# Changing a nanobody against a Gaiella helix-turn-helix transcriptional regulator

Target, the regulator or one domain of it: MTSLLAEILEGEPLTERETEILEGVAEGETAVQTGRRLYLSSETVKGYRKRVIAKLGARNAPHAVAVAIRRGLLPLSPSGMHRPIPVQIRAHAGRAERSR

Starting nanobody, numbered sequentially: QVQLVETGGGSVQAGDSLTLSCAASERIDNIDIMGWYRQVPGKEREPVAALNVSSGRTNYADSVEGRFTISRDNAKNTMYLRMSSLKPEDTAVYYCAALILGGDGIDPLYWGQGTQVTVSS

Modelled complex:
């Protein structure tokens, strides 16, 4: 059983930043890759992942993706259809903050 | 940094009620989760009650559910634990705790110094 503090986070809505973090997990990004895309350190990404896992009542990051899709918090659309995978070869993508 | 100070501990008889207070140096609206833990000498600190500040949701350990109530007074920056129907097994040092969900993904957990509750049969 999770601690009472972790358990009481379950059911809280994801923020926009937390959703962006979870999208990275869904796309198969490492914490480093998500950090590059969102302008965050990999340690910050890992911290957000732990929080998202708690909010969704999931056991781990892949389970959190499954839960989120089931609840309609992430789209079920095929990955990569409209987005290139953000890897280290994306040299001039620039810094873009996501709207909201 | 959040500083937490517990008060209201003491010695009571089984069946009595006691209310603990936790004064916070930060506005409670700036804290995401508040809670109470307790520790019996020689054992690990265990959770007792938690409060999600924004939602108002509460959660309790099975051993205290129905007897203890966590609440808050934002004007006084104070959280409370109302303990009724106290039992000798509730004897412990009670700690107030605060969790802040950081914008950098770091979620610091702050603790008070603890207050002793002793329940005699």
């Amino acid at each position: 059983m999770t601690s009472l503090l972790a358990e009481i986070l379950e059911g809280e809505p994801l923020t926009e930043r937390e959703t962006e973090i979870l999208e990275g997990v869904a796309e198969g990004e490492t914490a480093v890759q998500t950090g590059r895309r969102l302008y965050l350190s990999s340690e910050t990404v890992k911290g957000y992942r732990k929080r998202v896992i708690a909010k969704l009542g999931a056991r781990n990051a892949p389970h959190a993706v499954a839960v989120a899709i089931r609840r309609g918090l992430l789209p079920l659309s095929p990955s990569g259809m409209h987005r290139p995978i953000p890897v280290q070869i994306r040299a001039h993508a620039g810094r873009a903050e996501r709207s909201r | 940094q959040v500083q937490l100070v517990e008060t209201g501990g003491g010695s009571v008889q089984a069946g009595d009620s006691l209310t603990l207070s936790c004064a916070a140096s930060e506005r409670i609206d700036n804290i995401d989760i508040m809670g109470w833990y307790r520790q019996v000498p020689g054992k690990e600190r265990e959770p007792v009650a938690a409060l999600n500040v924004s939602s108002g949701r509460t959660n309790y350990a099975d051993s205290v559910e129905g007897r203890f109530t966590i609440s808050r007074d934002n004007a006084k920056n104070t959280m409370y634990l109302r303990m009724s129907s106290l039992k000798p097994e509730d004897t412990a040092v009670y700690y107030c705790a605060a969790l802040i969900l950081g914008g950098d993904g770091i979620d610091p957990l702050y603790w008070g110094q603890g207050t002793q509750v002793t329940v005699s049969s």

All structures and outcomes here come from computational prediction, not from an assay.

## 1. S54E + G105N

The nanobody's S54, in CDR2, has no lasting target contact, while G105 in CDR3 grazes the target's T44, G47, Y48 and R51. This mutant is predicted to bind more weakly than the starting design, which is kept. Its placement is uncertain. Glycine may suit a loop lying so close to a helix, but either change could be responsible.

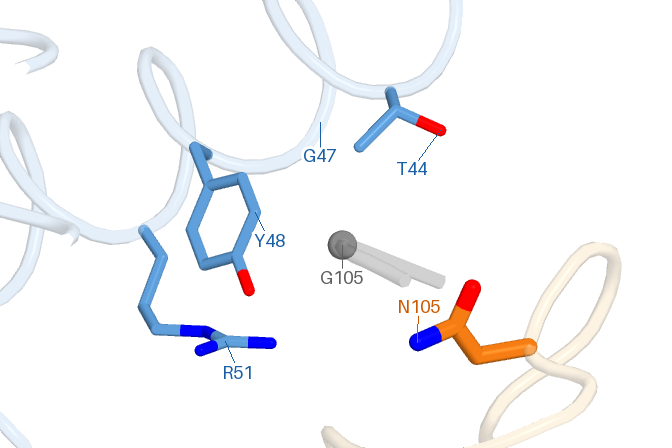
G105N near target T44, G47, Y48 and R51, overlaid on the earlier pose, with the old side chain gray, the new one orange and the target's residues blue. Dashes in these pictures mark polar contacts in a single prediction; only those that persist from model to model count as bonds in the text.

## 2. L109M

L109 in CDR3 rests against the target's L5. With methionine, the target should be held about equally tightly, so the starting design stays. M109 only brushes L5, and the nanobody's R57 loses its salt bridge to target E12. New hydrogen bonds from the nanobody's N52, R57 and G105 may compensate.

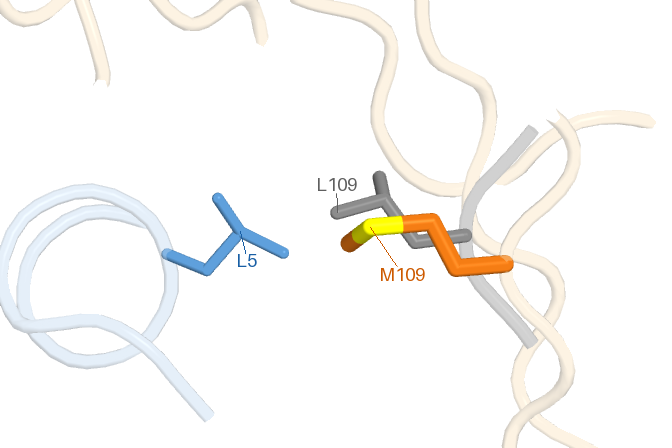
L109M beside target L5.

## 3. L101V + G102N

In CDR3, L101 packs against target L9 and R51, and the backbone of G102 hydrogen-bonds to R51. The prediction is a probable impairment, and both changes are dropped. No reliable pose emerges. Branching at 101 or the loss of glycine at 102 could restrict the loop.

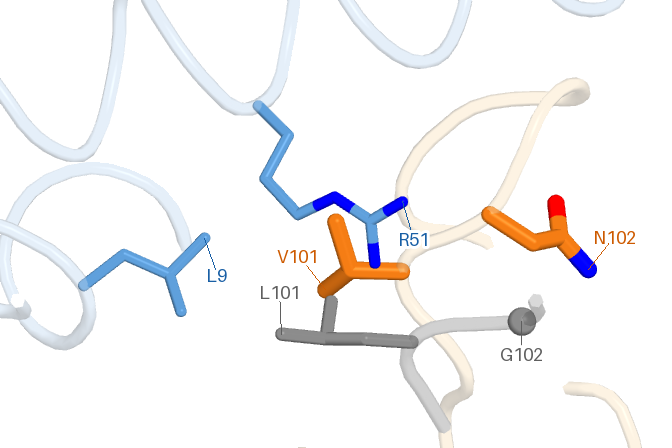
L101V + G102N beside target L9 and R51.

## 4. N52L

N52 in CDR2 lies against target I8 and hydrogen-bonds to target E12. The mutant is predicted to bind more avidly and becomes the best design so far. L52 gives up the hydrogen bond and packs against both residues. Covering the hydrophobic I8 and the carbon stem of E12 is probably worth more than an exposed polar contact.

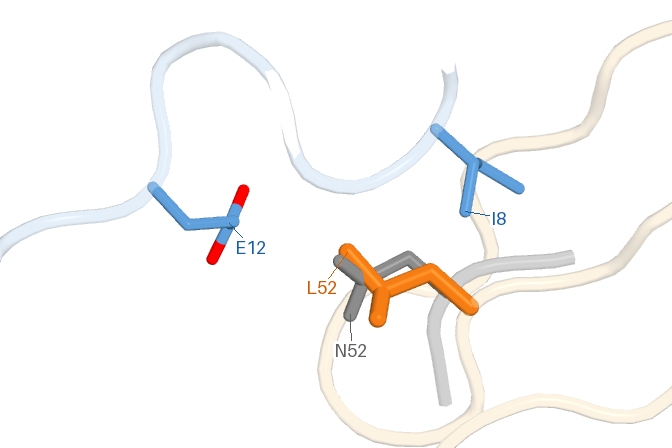
N52L beside target I8 and E12.

## 5. N59Y + I106D

N59 in CDR2 touches target L4 and I8 and hydrogen-bonds to E7, while I106 in CDR3 skims target R51. Predicted binding is far weaker than for the best design so far, and the pair is discarded. The model cannot place this mutant reliably. Tyrosine may crowd the target's first helix, or position 106 may need a hydrophobic side chain.

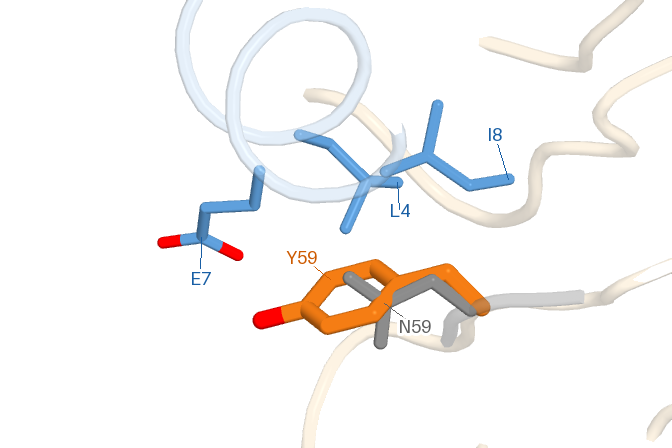
N59Y near target L4, E7 and I8, overlaid on the earlier pose.

## 6. I33L + L52S

I33 in CDR1 contacts target L5, I8 and L9, and L52 covers target I8 and E12. With these changes, the target is expected to be held more weakly, so neither is kept. The pose is uncertain, but reshaping one hydrophobic side chain and shrinking another could loosen the fit around I8.

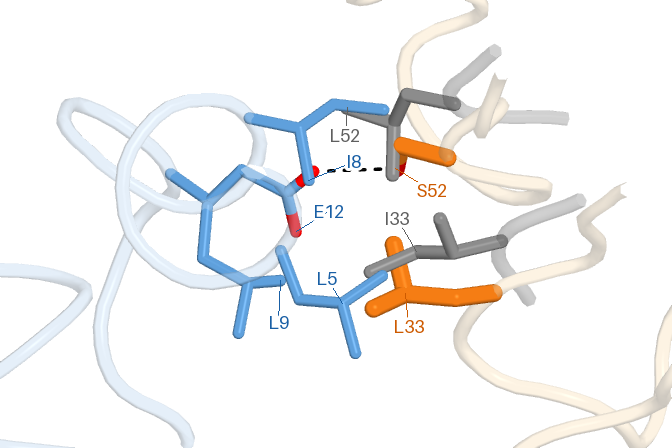
I33L + L52S beside target L5, I8, L9 and E12.

## 7. T58R + L101D

T58 in CDR2 lightly touches target I8, and L101 leans on target R51. The model indicates a probable improvement, and both changes carry forward.

R58 still only skims I8, and D101 grazes target Y48. Elsewhere in the nanobody, D32 gains a salt bridge to R51 and P108 meets target L5, while I33 leaves I8 and G102 and G103 lose backbone hydrogen bonds. Removing the leucine may let R51 pair with D32, though neither change is tested alone.

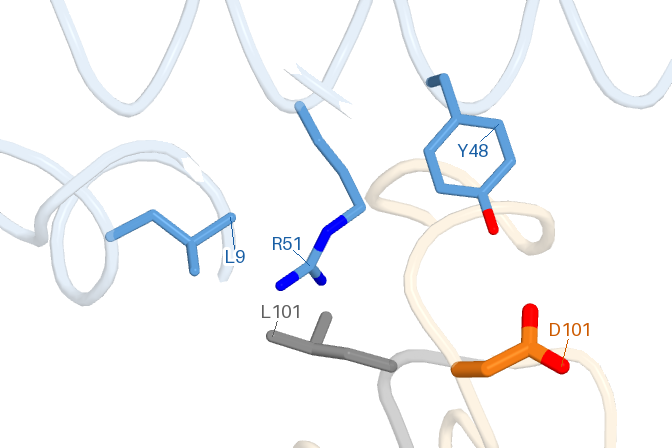
L101D near target L9, Y48 and R51.

## 8. D32T

D32 in CDR1 forms the salt bridge to target R51. The mutant is predicted to bind less avidly than the best design so far, so aspartate stays. Neutral T32 makes only glancing contact with target L9 and R51. The nanobody's D101 takes over the bridge, but its R57 and P108 lose contacts with target E12 and L5. Position 32 appears to be the better place for R51's acidic partner.

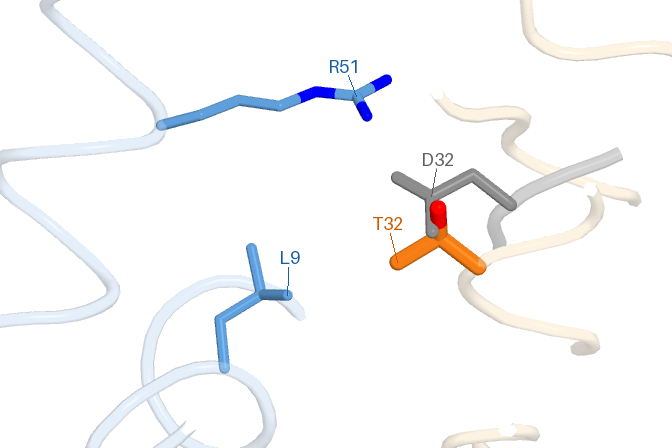
D32T beside target L9 and R51.

## 9. M34L + I106L

M34 in CDR1 makes no sustained target contact, and I106 now packs against target R51. Computed binding is stronger, making this the best design so far.

L34 stays off the interface, while L106 settles against target A6, a small hydrophobic surface that leucine's shape may suit. The nanobody's G105 gains a backbone hydrogen bond to R51, P108 leaves target L5, and D101 ends up near the like-charged target E18. An indirect contribution from L34 remains possible.

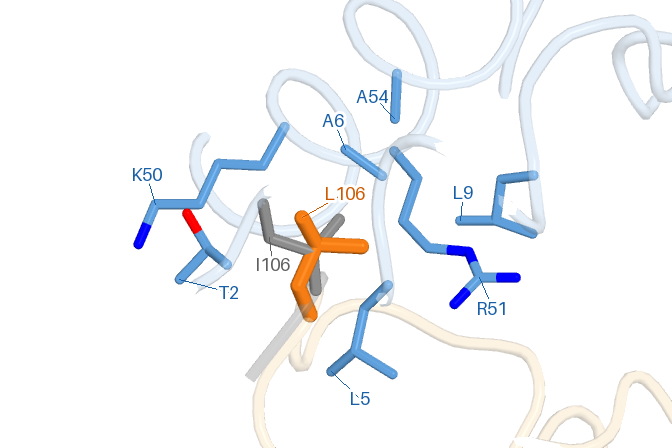
I106L near target L5, A6, L9, R51 and A54.

## 10. P108Y

P108 in CDR3 has no persistent target contact at this stage. Should tyrosine replace it, the predicted hold on the target is much weaker, so proline remains. There is no dependable pose, and contacts do not explain the loss. Proline's rigid backbone may help shape CDR3.

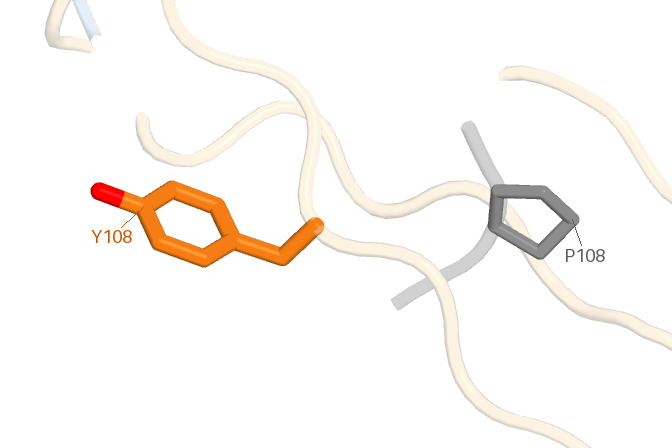
P108Y overlaid on the earlier pose, with no target residue close enough to draw.

## 11. S54K + D101G

S54 brushes target E12, and D101 sits close to target E18. The prediction is a probable improvement, and both changes are adopted. K54 finds no stable partner, and G101 just reaches target R51. Relieving repulsion between the two acids is a plausible reason, although lysine could also help by adding positive charge near an acidic surface.

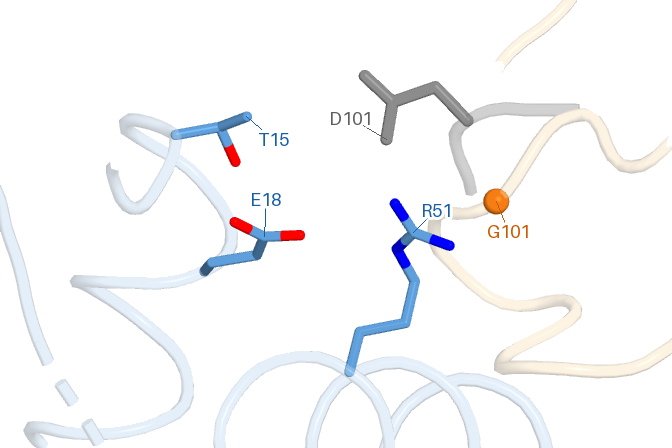
D101G near target T15, E18 and R51.

## 12. L52Y + G102Q

L52 packs against target I8 and E12, and G102 skims target G47, Y48 and R51. The mutant is expected to bind far less avidly, leaving the best design so far unchanged. Its position on the target is unresolved. Both changes add bulk where room may be limited, and this is the second unfavorable pair to replace G102.

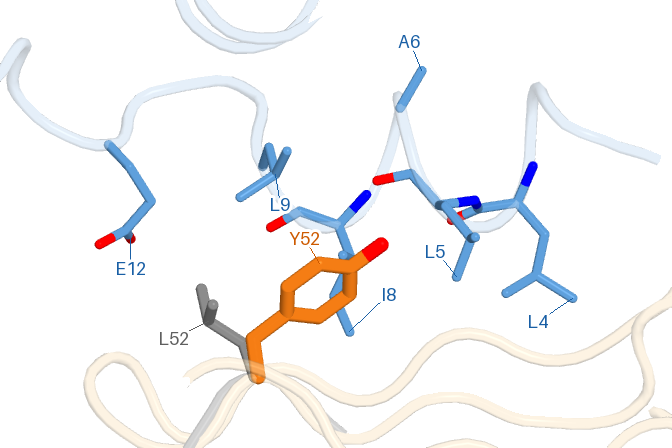
L52Y near target I8, L9 and E12, overlaid on the earlier pose.

## 13. G101L + L106I

G101 lightly touches target R51 and L106 rests on target A6, and both revert here to their starting residues. Modelled binding is far weaker, and the reversions are rejected.

L101 packs against target L9 and R51 again, and the nanobody's G102 and G103 regain their hydrogen bonds. However, I106 only grazes target T44 and R51, D32 loses its salt bridge, and N59 loses its hydrogen bonds to target L4 and E7. The restored contacts seem to be worth less than those they displace.

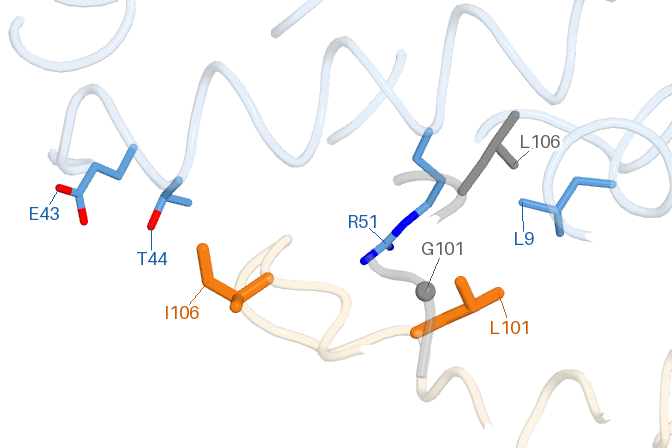
G101L + L106I near target L9, E43, T44 and R51, with the old binder overlaid on the new pose.

## 14. L52S + G101L

L52 covers target I8 and E12, while G101 sits at the edge of target R51. This pair is predicted to hold the target much more weakly and is set aside.

S52 hydrogen-bonds to E12 but no longer covers I8. L101 presses on R51, and the nanobody's D32 again loses its salt bridge. That loss accompanies both returns to L101, suggesting that leucine competes with D32 for the arginine, though the serine may share the blame here.

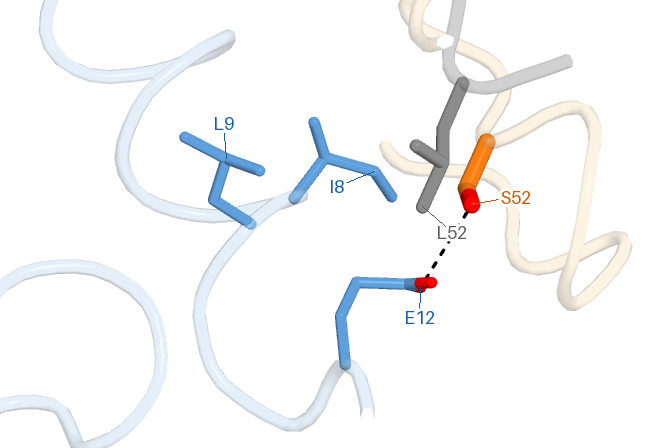
L52S beside target I8, L9 and E12.

## 15. N59V + G105Q

N59 hydrogen-bonds to target E7 and the backbone of L4, and packs against L4 and I8. The backbone of G105 hydrogen-bonds to target R51. The model points to a probable large impairment, so neither change survives. No trustworthy pose is found. Valine's side chain cannot make asparagine's hydrogen bonds, and glutamine may crowd the loop.

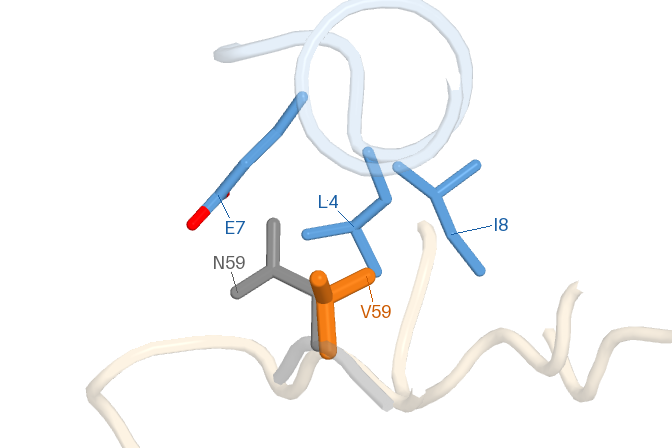
N59V beside target L4, E7 and I8.

## 16. N30S + D104E

Neither N30 in CDR1 nor D104 in CDR3 now has a consistent target contact. The mutant is predicted to bind more avidly and becomes the best design so far. S30 and E104 also lack steady partners. The nanobody's L99 gains packing against target L5, while G105 loses its hydrogen bond to target R51. The loops may shift, but the contacts offer no clear explanation.

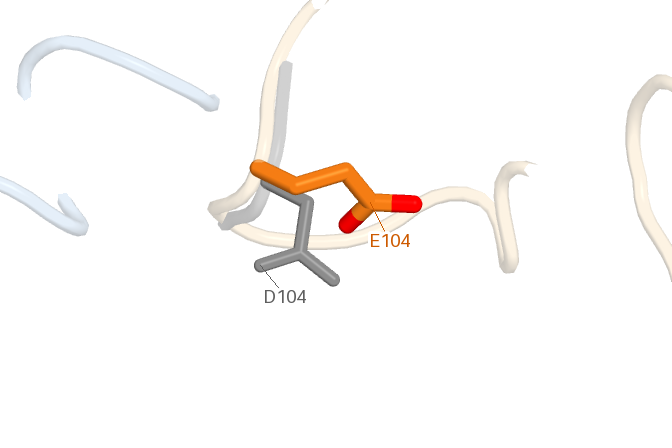
D104E, with no target residue close enough to draw.

## 17. I33W

I33 packs against target L9. With tryptophan, computed binding is far weaker than for the best design so far, so isoleucine stays. W33 lies against target L5 instead, the nanobody's L99 loses that contact, and L106 moves from target A6 to L5 and R51. The large ring probably pushes its neighbors out of a better arrangement.

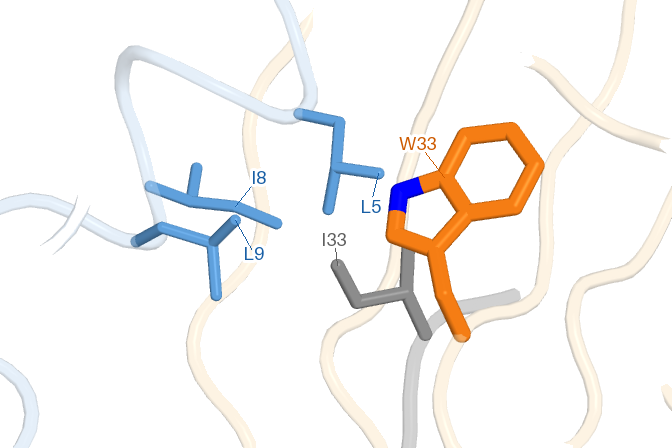
I33W beside target L5, I8 and L9.

## 18. S55Q + G105A

S55 in CDR2 grazes target E12, and G105 brushes target G47 and R51. Should these changes be adopted, the expected hold on the target is much weaker, so both are dropped. The pose is again uncertain. Asparagine, glutamine and alanine at 105 all appear in unfavorable pairs, which suggests a need for glycine without isolating it.

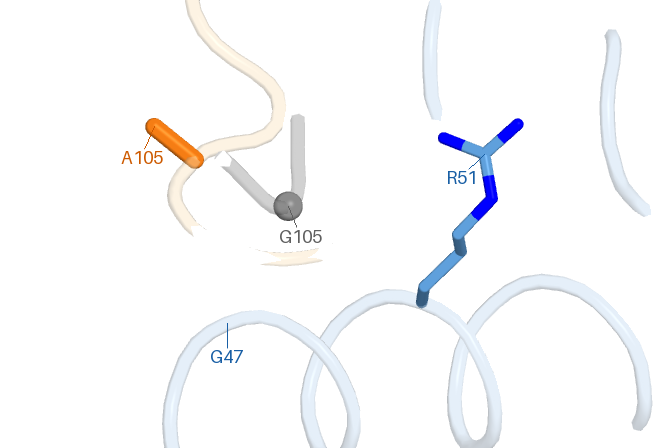
G105A beside target G47 and R51.

## What this target wants from a binder

The best design overall is mutant 16, carrying N30S + M34L + N52L + S54K + T58R + L101G + D104E + I106L. It has a confidently modelled interface and far stronger predicted binding than the starting design.

Final nanobody: QVQLVETGGGSVQAGDSLTLSCAASERIDSIDILGWYRQVPGKEREPVAALLVKSGRRNYADSVEGRFTISRDNAKNTMYLRMSSLKPEDTAVYYCAALIGGGEGLDPLYWGQGTQVTVSS

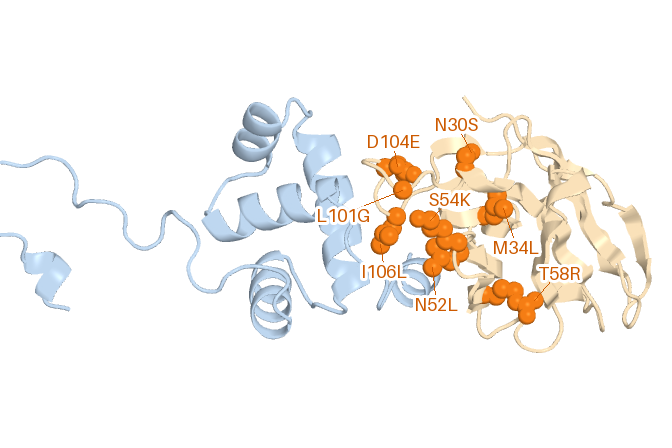
The final complex, with the target pale blue, the nanobody pale orange and side chains that differ from the start as orange spheres.

The predictions favor moderately sized hydrophobic side chains around the target's first helix. The nanobody's P47 meets L4, L99 meets L5, I33 meets L9, and L52 covers I8 and the nearby E12. L106 spans target A6 and, on another helix, A54.

They also favor a few well-placed polar groups. The nanobody's D32 supplies an acid for target R51, N59 hydrogen-bonds to target E7 and the L4 backbone, and R57 reaches the backbone of target I8 and E10.

In CDR3, the predictions favor proline at 108 and, on evidence from paired changes, glycine at 101, 102 and 105. They argue against tryptophan at 33 and, less directly, against serine or tyrosine at 52, replacing N59, or a residue at 101 that crowds target R51 or puts an acid beside target E18.